# Fitting a minibinder to a GCN5-related N-acetyltransferase

How can a small protein cover greasy side chains without stranding the charges and backbone polar groups beside them? This site on an Actinomycetes GCN5-related N-acetyltransferase poses that problem for a 63-residue minibinder.

Target sequence: MAIVEPVRGEVITFLEMTSPDQLKPGRVAPELVLVPTSPADEALTRATIVRVGAPYQWPSVVWGDAAWADWFADPRRQSFLLRTGGADGEVAGVVETEAHPPHDVEITSFGLVPEYVGTGIGGHALTLAARLAWTLDHPGLDGVHRVWLHTSTLDHRRALANYRARGFRPYRTKTRGRVA

Starting binder: MKVIATKKKNGYLLKIYDDDGEAQLVLLARKGDKFPIKNIKKFYLDGKKVSEEEFFKEIEKLR

Backbone model:
């Protein structure tokens, strides 16, 4: 008989949209703006990703400078800051995309900084991230046919539900560890 | 989709609408920023319809 015990382990859920018509927009938060980043923004972008990920033990929270340099150097990736209160407002979060030519886009980072979690803007923030991914212009992409992401049981307890509410559909799960 | 650009102090605020007129995205285009959106068919600068070439010529002045 196999030993059956409750084991606390990380479960990774992979979710996708395969048509832009699957998107179910969240409540509009008209103050949110996406701002593309440049190399001059890397310090702010890194700091924002760390602030977003720290409550959930994202691996990047403990990265050194070399790992961050490699991350930002990947030509498939694009980073965007979510700002509130207009284009010059406070940084509320981050969206990062990774092109997987010819037709796939991964959302590699998405989240709000802690002071904006639970303030009612998360549904629209995710709506903007999905719309960005579906309309992404990047070398080698020949139209976007699929947008995908993954989330961990270590992420916010509502993360999976929030992705599903916007029209992302689970398609795979797996178990892996995360650095605490 | 269409893009409506409004001049701001540090660039252009870009509002992107679908064919039904529903707002899709709001972006800031600053000097040096890559324009990240494909499939725009109609372009407007400060309320005036312009060509794609004219639009990007103006936006790229910020680069």
């Amino acid at each position: 008989m196999a030993i059956v015990e409750p084991v606390r382990g990380e479960v990774i859920t992979f979710l996708e949209m395969t048509s832009p018509d699957q998107l179910k927009p969240g409540r509009v938060a008209p103050e949110l703006v996406l701002v593309p980043t440049s190399p001059a923004d890397e310090a702010l972008t890194r700091a924002t990703i760390v602030r977003v990920g720290a409550p959930y033990q994202w691996p990047s929270v403990v990265w050194g400078d070399a790992a961050w340099a490699d991350w930002f150097a990947d030509p498939r990736r694009q980073s965007f800051l979510l700002r509130t209160g207009g284009a010059d407002g406070e940084v509320a979060g981050v969206v990062e995309t990774e092109a997987h030519p010819p037709h796939d886009v991964e959302i590699t980072s998405f989240g709000l900084v802690p002071e904006y979690v639970g303030t009612g803007i998360g549904g629209h923030a995710l709506t903007l991230a999905a719309r960005l991914a579906w309309t992404l212009d990047h070398p080698g992409l020949d139209g976007v046919h699929r947008v995908w992401l993954h989330t961990s049981t270590l992420d916010h307890r509502r993360a999976l539900a929030n992705y599903r509410a916007r029209g992302f559909r689970p398609y795979r799960t797996k178990t892996r560890g995360r650095v605490a | 989709m269409k893009v409506i650009a409004t001049k701001k102090k540090n660039g252009y605020l870009l509002k992107i609408y679908d064919d039904d007129g529903e707002a899709q995205l709001v972006l800031l285009a600053r000097k040096g920023d890559k324009f990240p959106i494909k499939n725009i068919k109609k372009f407007y600068l400060d309320g005036k319809k312009v060509s794609e070439e004219e639009f990007f010529k103006e936006i790229e002045k910020l680069r």

All structures and outcomes here are inferred from computer predictions of the interface, not measured. Each step makes one or more swaps in the working design, the best variant so far. The starting binder has no reliably predicted placement on the target.

## 1. R30V + K34M

What happens when R30V + K34M replaces two positive binder loop residues with hydrophobic ones?

The variant ranks worse and is dropped. It is placed no more reliably than the start, so contacts cannot explain the decline.

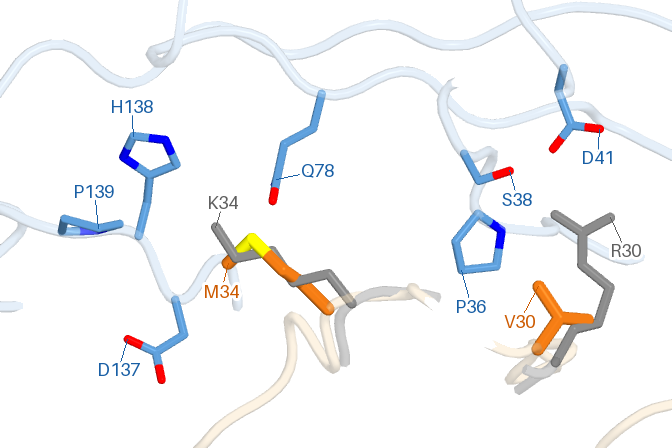
R30V + K34M near target Pro36, Asp41 and Asp137, with old side chains gray, new ones orange and target residues blue. Here and below, any dashes link polar atoms that lie close in one sampled model; the discussion ignores those that don't recur across predictions.

## 2. Q24Y + V26T

How does the binder's third strand take Q24Y + V26T?

The pair ranks far better and enters the working design. A defined interface appears. Binder Tyr24 lies against the target helix at Arg131 and Thr135, its backbone hydrogen-bonding to Arg131. Binder Thr26 meets target Val33 and pairs its backbone with that of target Leu34. This step alone cannot divide the credit.

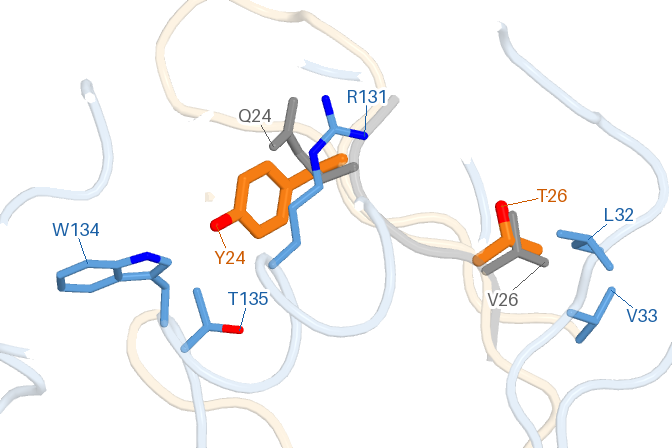
Q24Y + V26T with target Leu32, Val33, Arg131, Trp134 and Thr135.

## 3. L13F + L25N

What does L13F + L25N do by making one strand leucine aromatic and another polar?

It is expected to hurt, so both leucines stay. Binder Phe13 newly reaches target Val33. Binder Leu25 rests against target Leu128 and Arg131, whereas Asn25 hydrogen-bonds to the Leu128 backbone but loses Arg131. Lost nonpolar cover may outweigh the new bond, though either swap could be responsible.

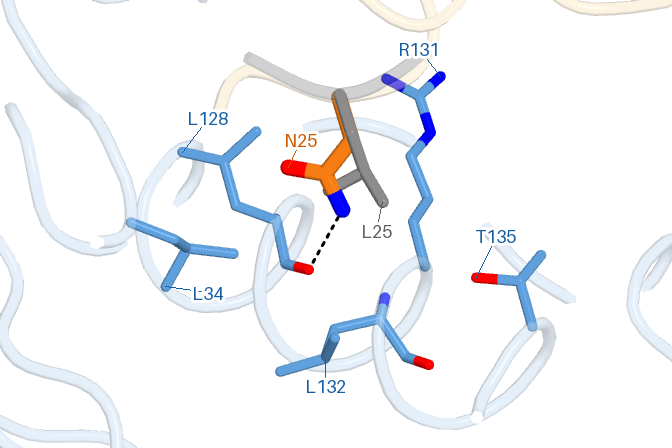
L25N with target Leu34, Leu128, Arg131, Leu132 and Thr135.

## 4. A23L

Does enlarging a binder loop residue through A23L matter?

The design ranks better, and Leu23 is carried forward. Alanine and leucine both only graze target Arg131, so the contacts leave the gain unexplained.

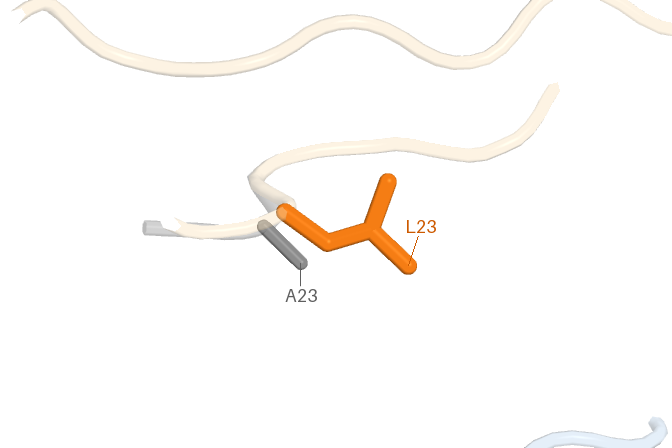
A23L, with no target residue close enough to draw.

## 5. Y24Q

What follows when Y24Q trades the ring for an amide?

The variant ranks far worse, and Tyr24 stays. Binder Gln24 keeps the contacts with target Arg131 and even adds a hydrogen bond there, but loses target Thr135. A broad ring spanning neighboring helix turns seems to be worth more than the extra polar bond.

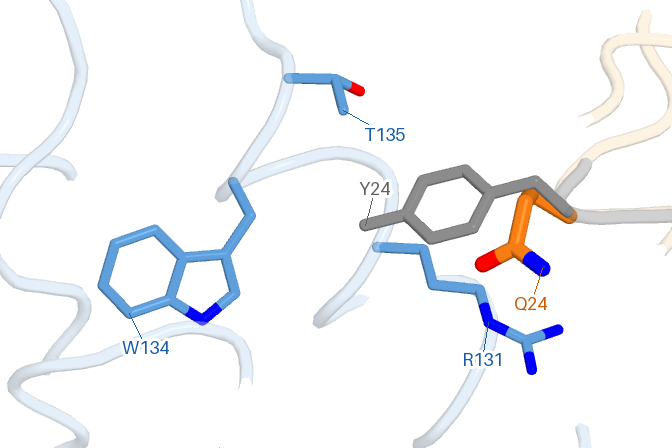
Y24Q beside target Arg131, Trp134 and Thr135.

## 6. D33S

How does D33S, which removes a negative charge from a binder loop, fare?

It is expected to help and joins the working design. Binder Asp33 only brushes target Pro36, while Ser33 sits against it. Binder Leu27 and the binder's own Pro36 now reach that proline too, and binder Pro36 also gains target Leu132. A small, neutral residue probably lets the loop settle onto this nonpolar patch.

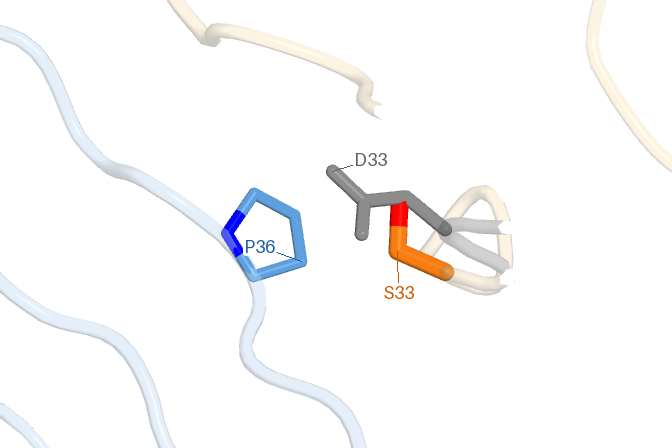
D33S beside target Pro36.

## 7. F35Y + P36Y

What comes of putting adjacent tyrosines in that loop with F35Y + P36Y?

The result ranks far worse and is set aside. Binder Pro36 nestles among target Pro36, Phe80 and Leu132. Tyr36 gives these up, though it keeps the backbone hydrogen bond with target Asp137. Binder Tyr35 picks up target Pro36 and Phe80, but binder Leu27 loses target Pro36 and binder Ile37 loses target Thr135. Proline's compact, rigid ring may shape the loop, although neither swap is tested alone.

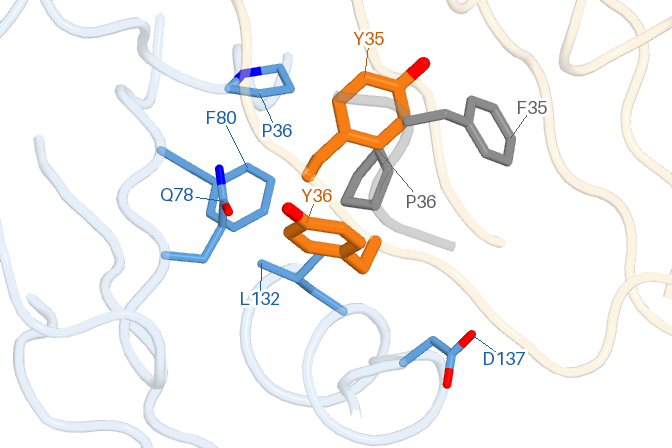
F35Y + P36Y with target Pro36, Gln78, Phe80, Leu132 and Asp137.

## 8. T26V

Does T26V, exchanging a hydroxyl for a methyl group, change the prediction?

It is expected to hurt greatly, so Thr26 is retained. With threonine, the binder contacts target Val33 and Leu34; with valine, it has no dependable placement. The two side chains are similar in shape, and the bond to Leu34 uses only backbone, so the contacts do not reveal why the hydroxyl matters.

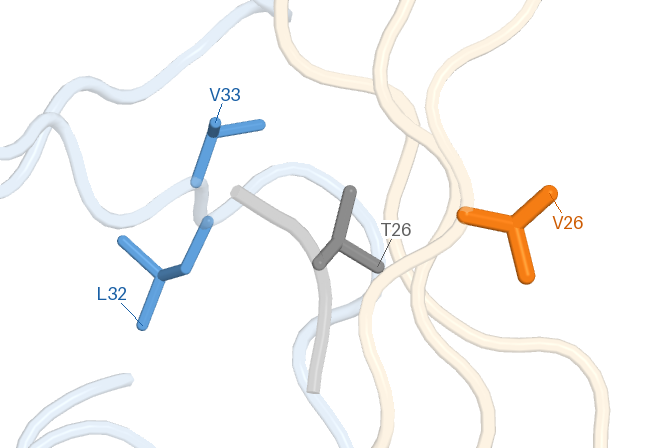
T26V laid onto the earlier design's pose, beside target Leu32 and Val33.

## 9. I37S

What is the effect of I37S, which makes a binder loop residue small and polar?

The swap ranks far worse and is discarded. Binder Ile37 leans on target Thr135, whereas Ser37 merely skims target Asp137. Binder Pro36 shifts from target Pro36 to Thr135, and binder Met1 and Leu27 also lose contacts. Isoleucine's hydrophobic bulk probably braces the surrounding interface.

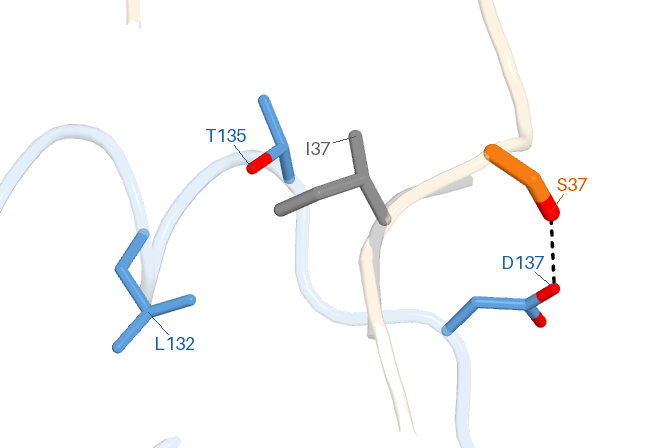
I37S with target Leu132, Thr135 and Asp137.

## 10. N10I

How does the design respond when N10I makes a polar loop residue hydrophobic?

Its rank is about the same, and Asn10 remains. The hydrogen bond to target Asp88 fades to a faint touch, and binder Leu28 loses target Val35. That bond apparently contributes little, perhaps because water can replace it.

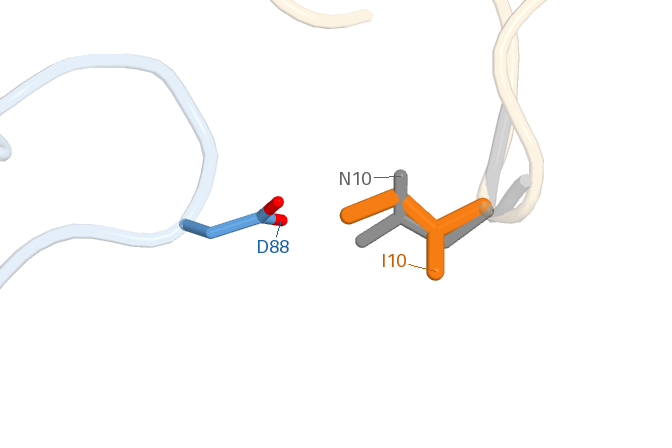
N10I beside target Asp88.

## 11. L28W + K38M

What happens when L28W + K38M enlarges a strand residue and removes a loop charge?

A far worse ranking follows, and neither swap is kept. Binder Trp28 retains leucine's contacts with target Leu34, Val35 and Ala87. Binder Met38 keeps the backbone bond with target Thr135 and touches more of the adjoining loop, yet binder Leu27 loses target Pro36. Tryptophan's bulk or the missing positive charge beside target Asp137 could be the cause.

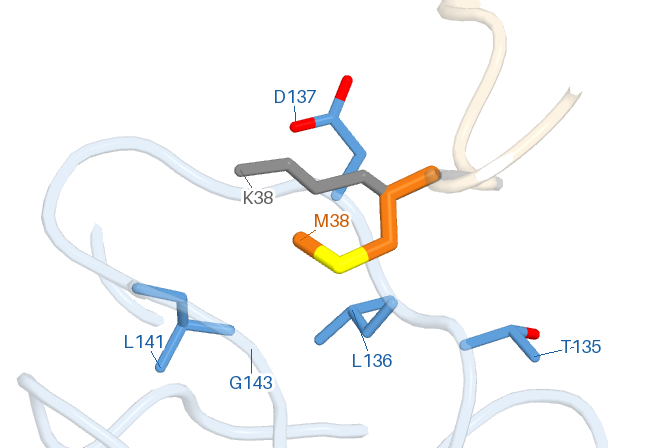
K38M with target Thr135, Leu136, Asp137, Leu141 and Gly143.

## 12. L27E + R63V

How does L27E + R63V, adding an acid and removing the terminal arginine, turn out?

It is expected to hurt badly and is left behind. Binder Leu27 had covered target Leu34 and Pro36, and binder Arg63 had formed a salt bridge with target Asp137. Now no reliable placement emerges. A carboxylate facing nonpolar residues is plausibly costly, as is the broken salt bridge.

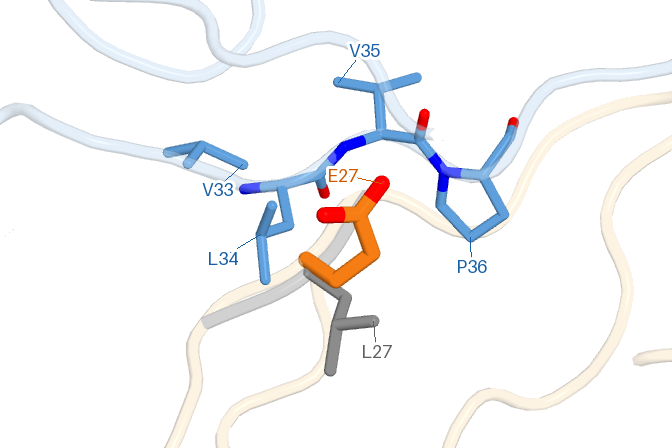
L27E laid onto the earlier design's pose, with target Val33, Leu34, Val35 and Pro36.

## 13. L27I

Does moving the side chain's branch point with L27I make a difference?

The ranking hardly moves, so Leu27 stays. Binder Ile27 holds target Pro36 but not Leu34, and binder Pro36 loses target Leu132. The position seems to tolerate either hydrophobic shape.

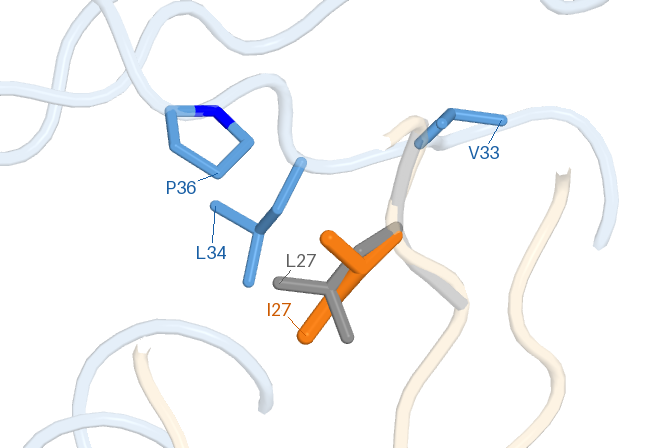
L27I beside target Val33, Leu34 and Pro36.

## 14. L23E + R63Y

What results from L23E + R63Y, with an acid in a loop and a ring at the terminus?

This pair ranks far worse and is not adopted. Binder Glu23, like leucine, scarcely reaches target Arg131. Binder Tyr63 has no lasting contact to replace the salt bridge with target Asp137. Binder Leu27 also loses target Pro36, and binder Arg30 approaches the like-charged target Arg83. Poorer charge pairing may contribute, but neither swap is isolated.

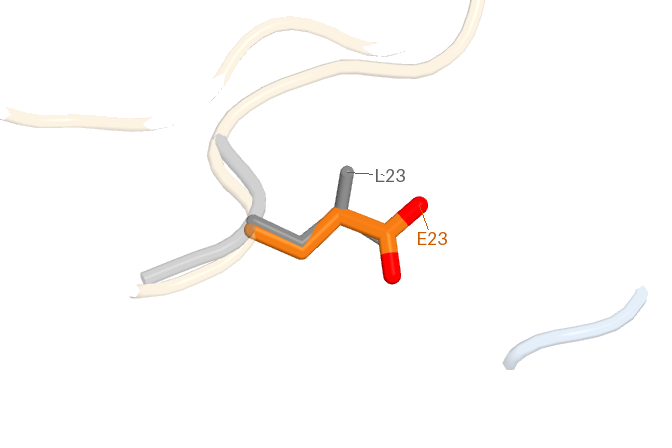
L23E, with no target residue near enough to show.

## 15. Y24D

What does Y24D do by placing an acid near target Arg131?

It ranks far worse, leaving the working design unchanged. Binder Tyr24 spans target Arg131 and Thr135, but with Asp24 the binder has no trustworthy placement. As with glutamine, a possible polar partnership seems a poor substitute for the ring's surface.

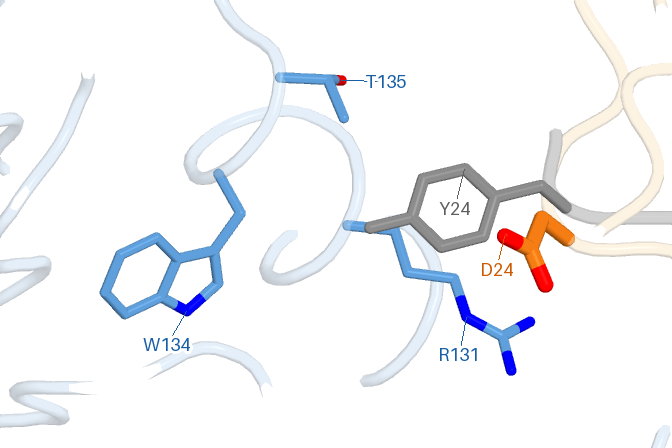
Y24D with target Arg131, Trp134 and Thr135.

## What this target wants

The best design, from step 6, carries A23L + Q24Y + V26T + D33S. It ranks far better than the start and has a confidently predicted interface.

Final binder: MKVIATKKKNGYLLKIYDDDGELYLTLLARKGSKFPIKNIKKFYLDGKKVSEEEFFKEIEKLR

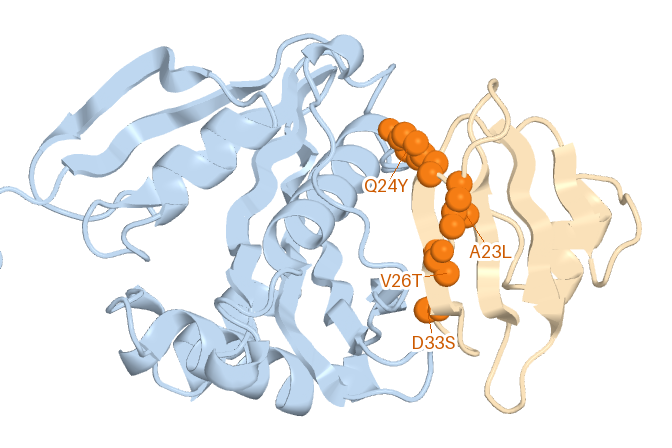
The whole final complex, with the target pale blue, the binder pale orange and side chains that differ from the start as orange spheres.

The predictions favor a binder strand, residues 24 to 28, that pairs its backbone with target Leu34 while covering the neighboring helix. Tyr24 and Thr26 have the clearest support. Binder position 27 accepts leucine or isoleucine, and paired swaps suggest keeping leucine at 25 and 28.

In the binder's loops, the predictions favor small, neutral Ser33, hydrophobic Ile37 and, for unclear reasons, Leu23. Position 10 is more forgiving. Paired swaps give less certain support for binder Pro36, for Lys38 and Arg63 near target Asp137, and for binder Arg30, which forms a salt bridge with target Asp41 in the final model.

The changes to avoid in the binder are glutamine or aspartate at 24, valine at 26, aspartate at 33 and serine at 37, and probably polar side chains at 25 and 27.